A binder for this site faces a mixed chemical problem. The target, CD209 antigen-like protein A isoform X1 from the mullet Mugil cephalus, presents helical surface where leucines lie among lysines and arginines, next to a strand bearing a histidine. A partner has to cover the greasy parts while accommodating the charges beside them.

The target sequence: MKWSWYIFLPSHTVIENTEAKLNDTTRDRDELKEKLNVCEARLNVTIRDKDALKERLNVCGDYSRQGWVHFGGSLYYISSEQKSWQDSRSDCQQRGADLVVINSREEQEFTRQFQKVTWIGLTDRETEGKWMWVDGTPLTMSFWGNGEPNSHDGNDEDCGEMKFLDNENSWNDKPCDIETVWICEKLLSVA

The starting binder, a 65-residue helical miniprotein: QERPVTPEELEVLIEVLREVMEDNGVSPEVQDRAVERVRKAAKGENGLEELIWIAGEALVEALRQ

The predicted pose of the binder on its target:
Amino acid sequence: MKWSWYIFLPSHTVIENTEAKLNDTTRDRDELKEKLNVCEARLNVTIRDKDALKERLNVCGDYSRQGWVHFGGSLYYISSEQKSWQDSRSDCQQRGADLVVINSREEQEFTRQFQKVTWIGLTDRETEGKWMWVDGTPLTMSFWGNGEPNSHDGNDEDCGEMKFLDNENSWNDKPCDIETVWICEKLLSVA
Amino acid sequence: QERPVTPEELEVLIEVLREVMEDNGVSPEVQDRAVERVRKAAKGENGLEELIWIAGEALVEALRQ
């Protein structure tokens, strides 16, 4: 119950603003490339890219110190606590993230390698039987275990979990109120 | 999906990593080890985003020494 995430809020906001400036600078450089001589383009890249890289380096260090890991352009956090699906999602959102959305086989393998039964960002709470990711996209690529989803115990509202850890097809549906470990995902902006 | 890192991008990243370590009083020996970790990762076809992450990890480890 300490102040770790609270301590990082101001630093997180400042770093995101700095990243936006880098993106704008890079875009402006590309647009003016044909008009500017090499000296001006080189000067902008040297000064602004280094400042942005320095701040980015510090951001990456801070997330690494907090226990996040990087894969495929996203940061991932696996909890040490157990919470319901909704409370897990809320925790991710307080960290500036959301429950993990699995978009590829490579991401499925990476997240399965945590080797813990975990909530993922998948649910059919809005419309029974219609599974949706937390980012609003419909489920198109899936890794359900054999016989899943099976609407365990007849509940109307189920949530997705990574459960069958020795199999690529590892997802299970579970009542959303059950408490378990969860995985957050935060996309990193790059430009 | 990430494109390969150019040599120029790698050297700028390493320069910045060294600057941060130097500003924090990291010894040259520790700096060299952190830089070598990033250079080794660059040979593994990592993109710029992954190398920046690896550099951040190396920085945290260097600051603990």

All structures and binding changes here are predictions, not measurements.

At the start, the binder's first helix lays V16, L17 and V20 along the target's K50, L53, K54 and L57, while its E15 and E19 pair with those lysines. On the binder's third helix, E49 pairs with target R56, E50 hydrogen-bonds to target H70, and W53 nestles among target C60, Y63, S64, W68, V69, H70 and L75. Every substitution is in the binder, and a mutant replaces the parent sequence only if it is predicted to bind better.

L13F+L17K probably leaves the binder holding the target less tightly. In the first helix, F13 reaches target L53 and L57, where leucine only grazed L53. K17 keeps the contact with target L57 and adds a salt bridge to target D62. But the binder shifts, and its E50 loses target H70, so the local gains may come at the expense of fit elsewhere.

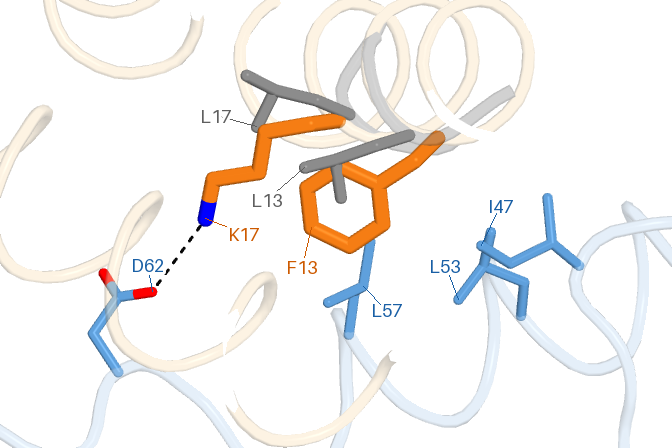
L13F+L17K near target L53, L57 and D62, with old side chains gray, new ones orange and target residues blue. In every panel, a dashed line is a polar contact in that particular model; some don't hold up in repeat predictions, and the text doesn't count them.

The E49N+W53V mutant should bind less avidly than the parent sequence. N49 trades the salt bridge to target R56 for a hydrogen bond. V53 touches only target H70 and L188, abandoning most of the pocket that tryptophan filled. Either the missing charge or the missing bulk could be responsible.

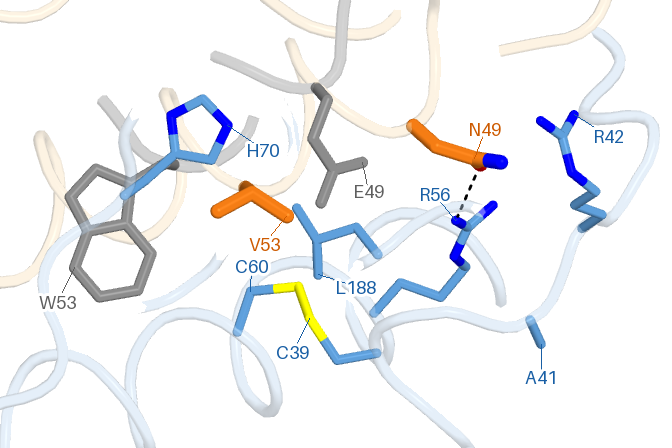
E49N+W53V with target R56, C60, H70 and L188.

Carrying L13F+V16L+V20A+E50D, the binder is predicted to be severely impaired. No reliable bound arrangement emerges, so there are no new contacts to read. The substitutions reshape the first helix where it meets target K50, L53 and K54 and shorten the side chain bonded to target H70, but we cannot apportion the blame.

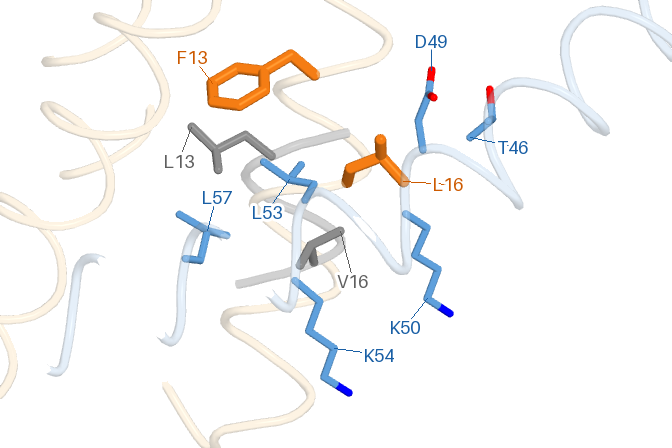
L13F and V16L beside target K50, L53, K54 and L57.

The I52V+L59Y pair reduces predicted affinity. Both sit on the third helix. Valine, a carbon smaller than isoleucine, keeps target R56 but loses L53. Tyrosine only brushes target L57 and N58, whereas leucine rested against L57. Poorer coverage of the target's leucines is a plausible cause.

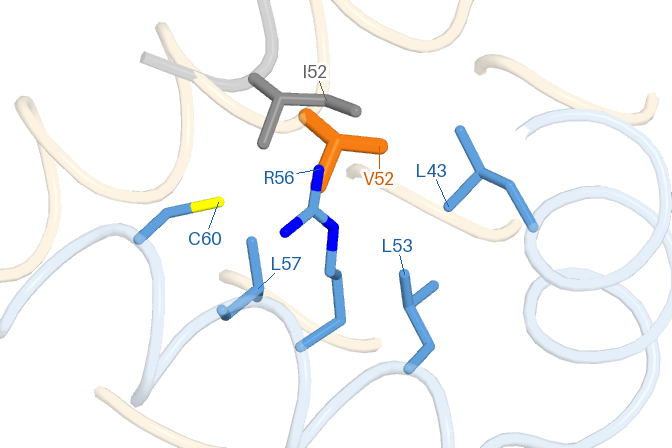
I52V beside target L53, R56 and L57.

If we introduce E49D, we can expect tighter binding. The shorter acid keeps the salt bridge to target R56 and now lies against target L188 and S189, while binder W53 also reaches L188. A snugger, less flexible side chain may explain the gain, which survives the loss of binder E19's salt bridge and E50's hydrogen bond. This mutant becomes the parent sequence.

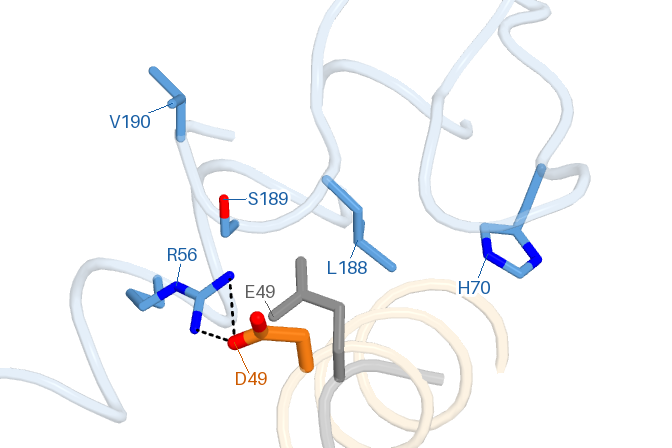
E49D with target R56, L188 and S189.

The E15R+V16L+D49E+W53F variant shows far poorer binding in the model, which cannot place it with confidence. R15 puts a positive charge where glutamate paired with target K50, L16 enlarges a well-seated valine, and F53 offers the pocket a smaller ring. D49E also reverses the preceding gain. Any of these could contribute.

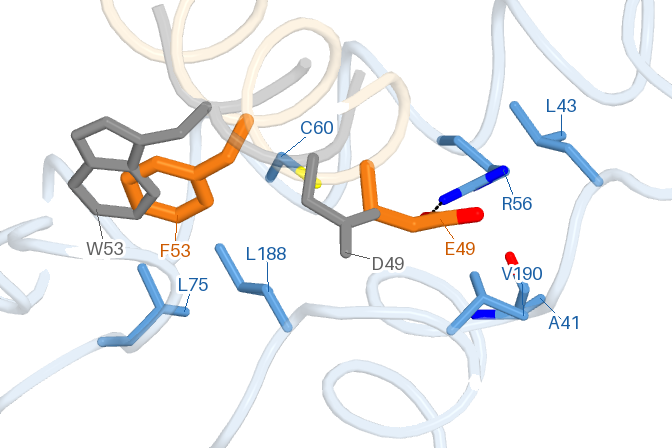
D49E and W53F near target R56, C60, L75 and L188.

D49I+V60H probably leaves the binder gripping the target much less tightly. Isoleucine cannot form the salt bridge to target R56 and instead touches target A41. At the far end of the third helix, H60 extends valine's contact with target G61 to S64 and R65. The binder shifts and its L17 leaves target L57, suggesting that the extra contacts are poor compensation.

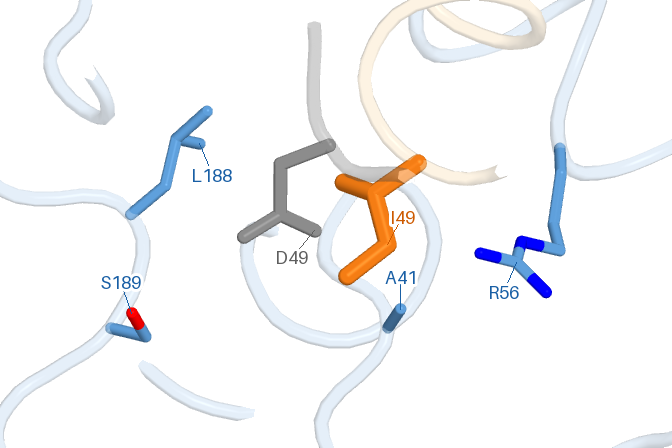
D49I with target A41, R56, L188 and S189.

The L48Y+E50H mutant should bind more avidly than the parent sequence. Y48 just reaches target L53 from a position that had no consistent contact. H50 lies against target H70 and restores a hydrogen bond to it, which histidine can do as donor or acceptor. That bond is a tempting explanation, but the two substitutions are not tested separately. Both are carried forward.

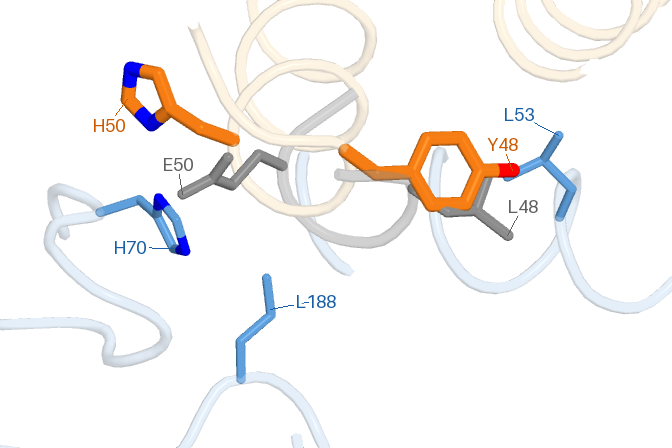
L48Y+E50H with target L53, H70 and L188.

Carrying E15D+Y48D+H50F+G56A, the binder is impaired in predicted binding. D15, apparently too short, loses the salt bridge to target K50. F50 still meets target H70, but its ring cannot hydrogen-bond. The binder shifts, with D48 engaging target L43 and the backbone of N44, and A56 touching target C60. These new contacts seem not to repay the lost polar ones.

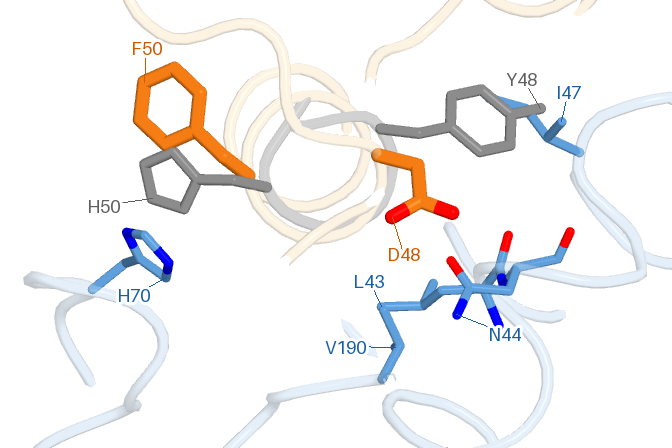
Y48D and H50F near target L43, N44 and H70, with the old binder laid onto the new pose.

The E2N+A55K pair sharply reduces predicted affinity, and no trustworthy complex is found. Binder E2, in the N-terminal loop, only skimmed target H70 and G73, and binder A55 only skimmed target L57. A long, charged lysine might be awkward beside that leucine, but such faint contacts do not explain so large an effect.

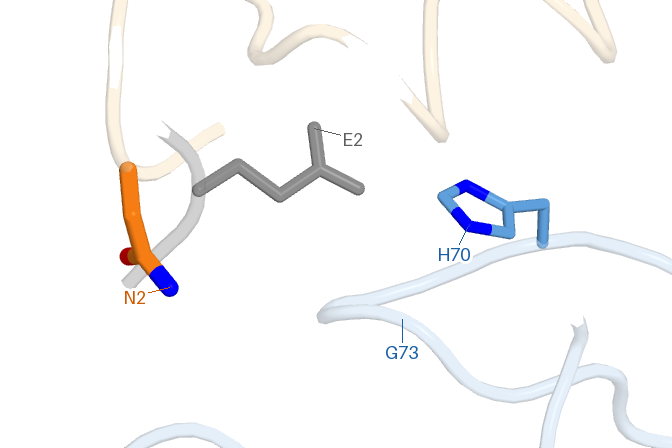
E2N near target H70 and G73, with the variant laid onto the earlier design's pose.

If we introduce E57N, the model gives much looser binding. On the third helix, glutamate hardly met target S64, whereas asparagine hydrogen-bonds to it, so the contacts do not account for the drop. The negative charge may matter, or asparagine's lower preference for helices. Counting hydrogen bonds would mislead us here.

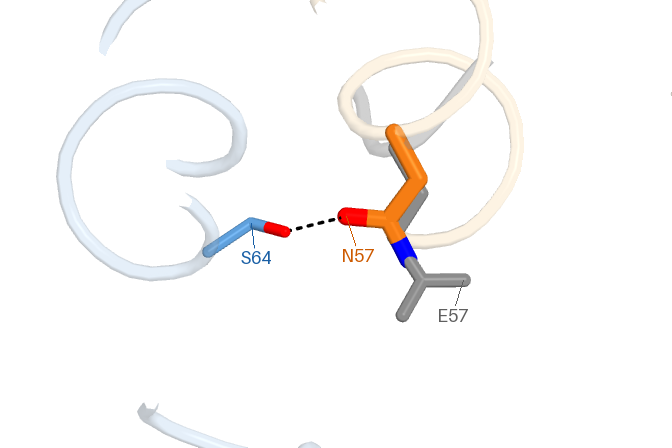
E57N beside target S64.

The L13F+E19A+W53Y+E57D variant shows far poorer predicted binding, with no dependable placement on the target. A19 cannot pair with target K50 and K54, and Y53 has less ring surface for the pocket. F13 adds bulk by target L53, while D57 alters a position that has just proved sensitive. The effects cannot be separated.

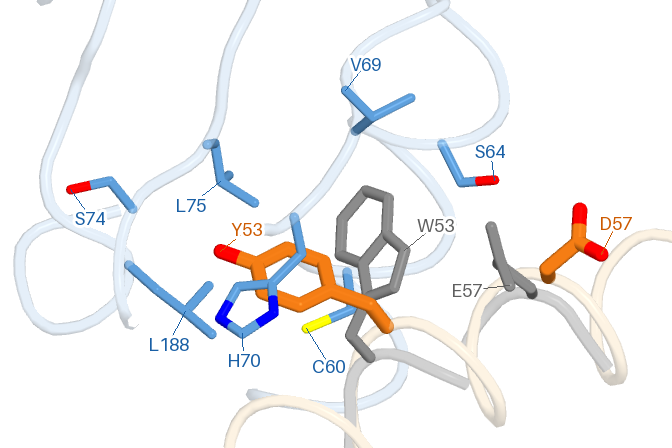
W53Y and E57D near target C60, S64, H70 and L75, with the variant laid onto the earlier design's pose.

V12Y+A55Q probably weakens the binder's hold. In the first helix, Y12 turns valine's glancing contact with target K50 and L53 into a close one and hydrogen-bonds to the K50 backbone. Q55 remains at the edge of target L57, as alanine was. The interface looks richer, so the contacts leave this result unexplained.

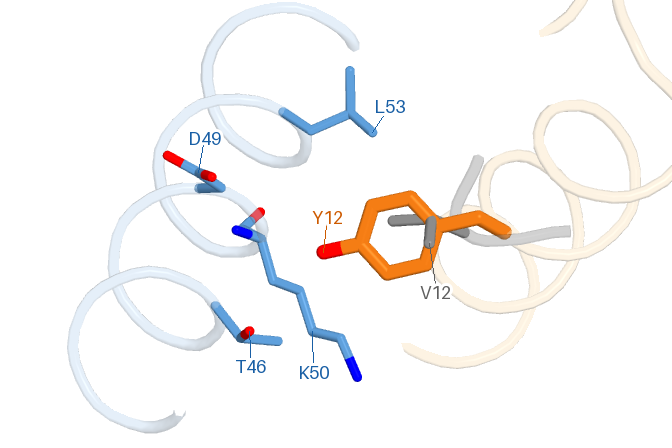
V12Y beside target K50 and L53.

The W53D+E61A mutant should bind far less avidly than the parent sequence, and its position on the target is unresolved. Binder E61 had no lasting contact, while W53 filled the pocket around target C60, Y63, W68 and L75. A small, charged aspartate suits that largely nonpolar space badly, making it the likelier culprit.

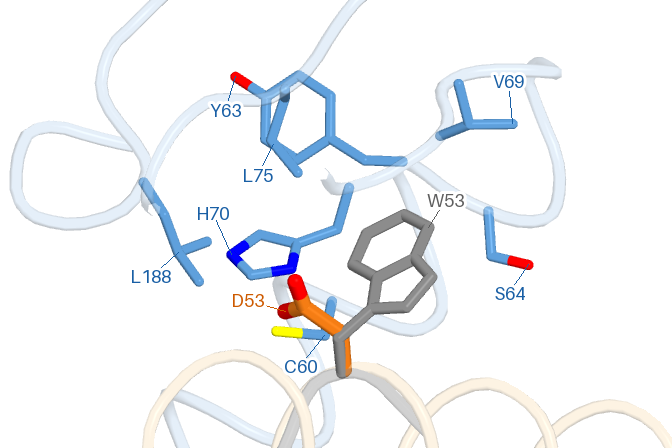
W53D near target C60, Y63, H70 and L75, with the variant laid onto the earlier design's pose.

Carrying V12M+K43R+N46L+L51M, the binder is predicted to improve. M12 settles against target K50 and L53, and its flexible chain may adapt there better than tyrosine's rigid ring. R43 in the second helix, L46 in the following loop and M51 in the third helix make no consistent target contact, though they could act through the fold. Elsewhere, binder V20 gains target L57, and binder H50 loses its hydrogen bond, which therefore seems dispensable. All four substitutions enter the parent sequence, with the credit undivided.

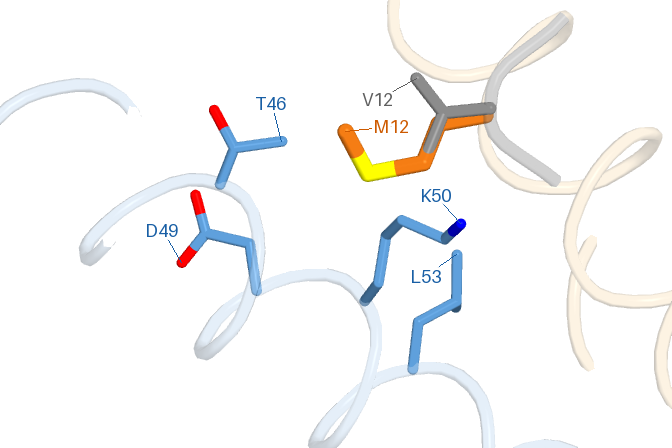
V12M beside target K50 and L53.

The Y48D+D49E+L59F+V60A combination greatly reduces predicted affinity. E49 loses the salt bridge to target R56, although glutamate made it in the starting binder, and D48 engages target R42 and L43. F59 trades target L57 for N58, and A60 keeps target G61 but loses R65. The third helix appears to give up useful contacts at both ends.

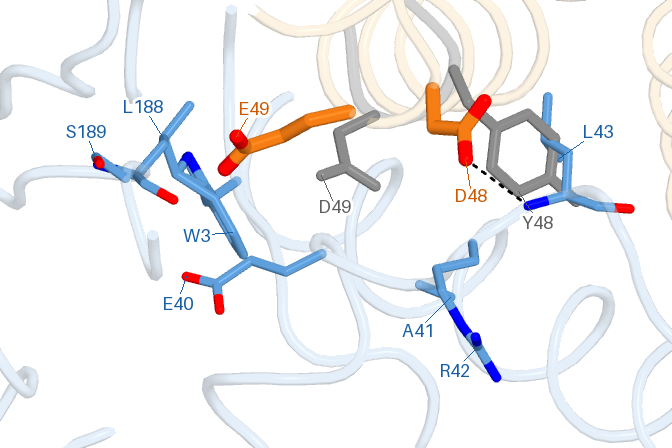
Y48D and D49E near target R42, L43 and S189, with the old binder laid onto the new pose.

If we introduce E19Q+G56S, we should see roughly steady binding. Neutral Q19 gives up the salt bridges to target K50 and K54, while S56 meets target C60 more closely than glycine did. Binder L13 also takes over from L17 and V20 against target L57. Either these changes offset one another or none matters much. The parent sequence stays.

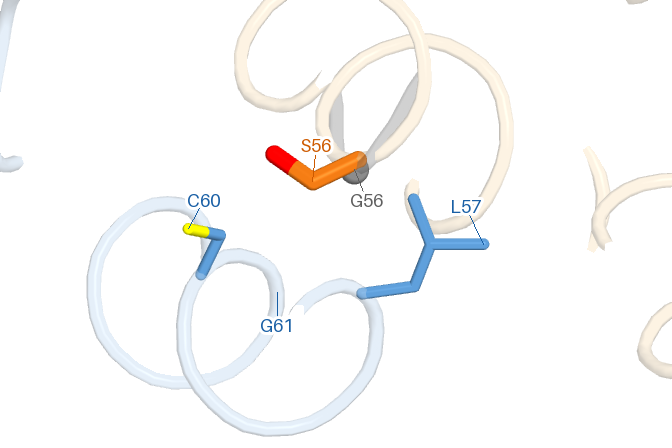
G56S beside target L57, C60 and G61.

The M12F+H50E+I52K+W53D variant shows much poorer computed binding. F12 adds a contact with target D49, but E50 loses target H70, and K52 brings a positive charge close to target R56. D53 leaves the pocket to pair with R56 and meet target G72 and G73, while the binder shifts and its own D49 loses R56. An emptied pocket and charge repulsion probably both hurt.

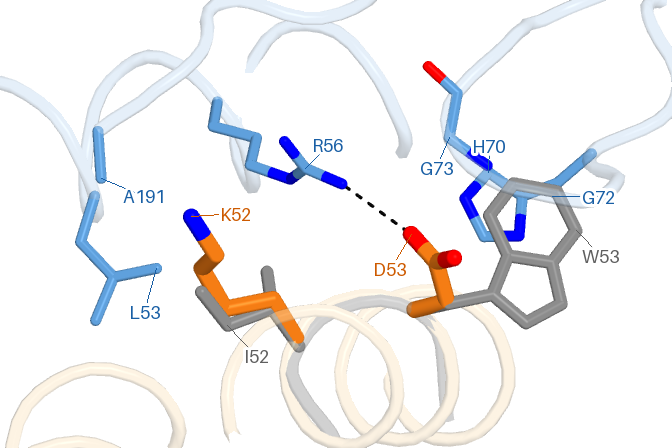
I52K and W53D near target L53, R56, G72 and G73, with the old binder laid onto the new pose.

The best design overall combines E49D, L48Y+E50H and V12M+K43R+N46L+L51M. It is predicted to bind far better than the starting binder, through a confidently modelled interface.

The final sequence: QERPVTPEELEMLIEVLREVMEDNGVSPEVQDRAVERVRKAARGELGYDHMIWIAGEALVEALRQ

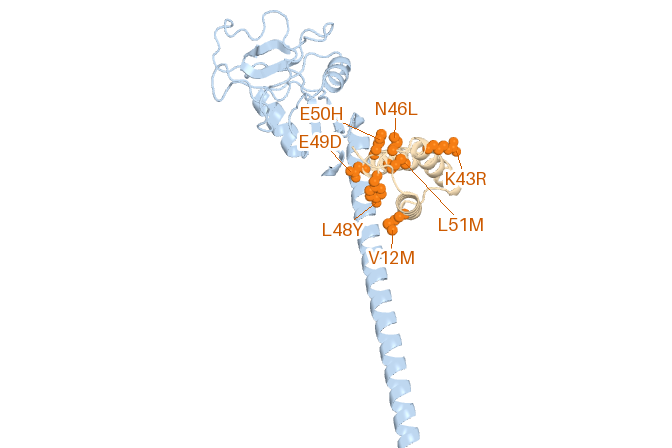
The final complex, with the target pale blue, the binder pale orange and side chains that differ from the start as orange spheres.

What does this target want? The predictions favor tryptophan at binder position 53, filling the pocket lined by target C60, Y63, W68, H70 and L75. Every mutant replacing it fares worse, though each carries other substitutions too. They favor a short acid at binder position 49 against target R56, the one gain traced to a single substitution, and histidine at 50 against target H70, which arrives together with Y48.

Along the target's helix, the predictions favor aliphatic or flexible nonpolar side chains: binder M12, L13, V16, L17, V20, I52 and L59 over the stretch from target K50 to L57, and binder V60 by target G61. Binder E15 and E19 complement the target's lysines, although E19 appears negotiable. Binder E57 is worth keeping despite its faint contact. The features to avoid, judging from combined substitutions, are aromatic rings at binder positions 12, 13 and 59, positive charge facing target K50 or R56, and new contacts that come with a shift of the whole binder.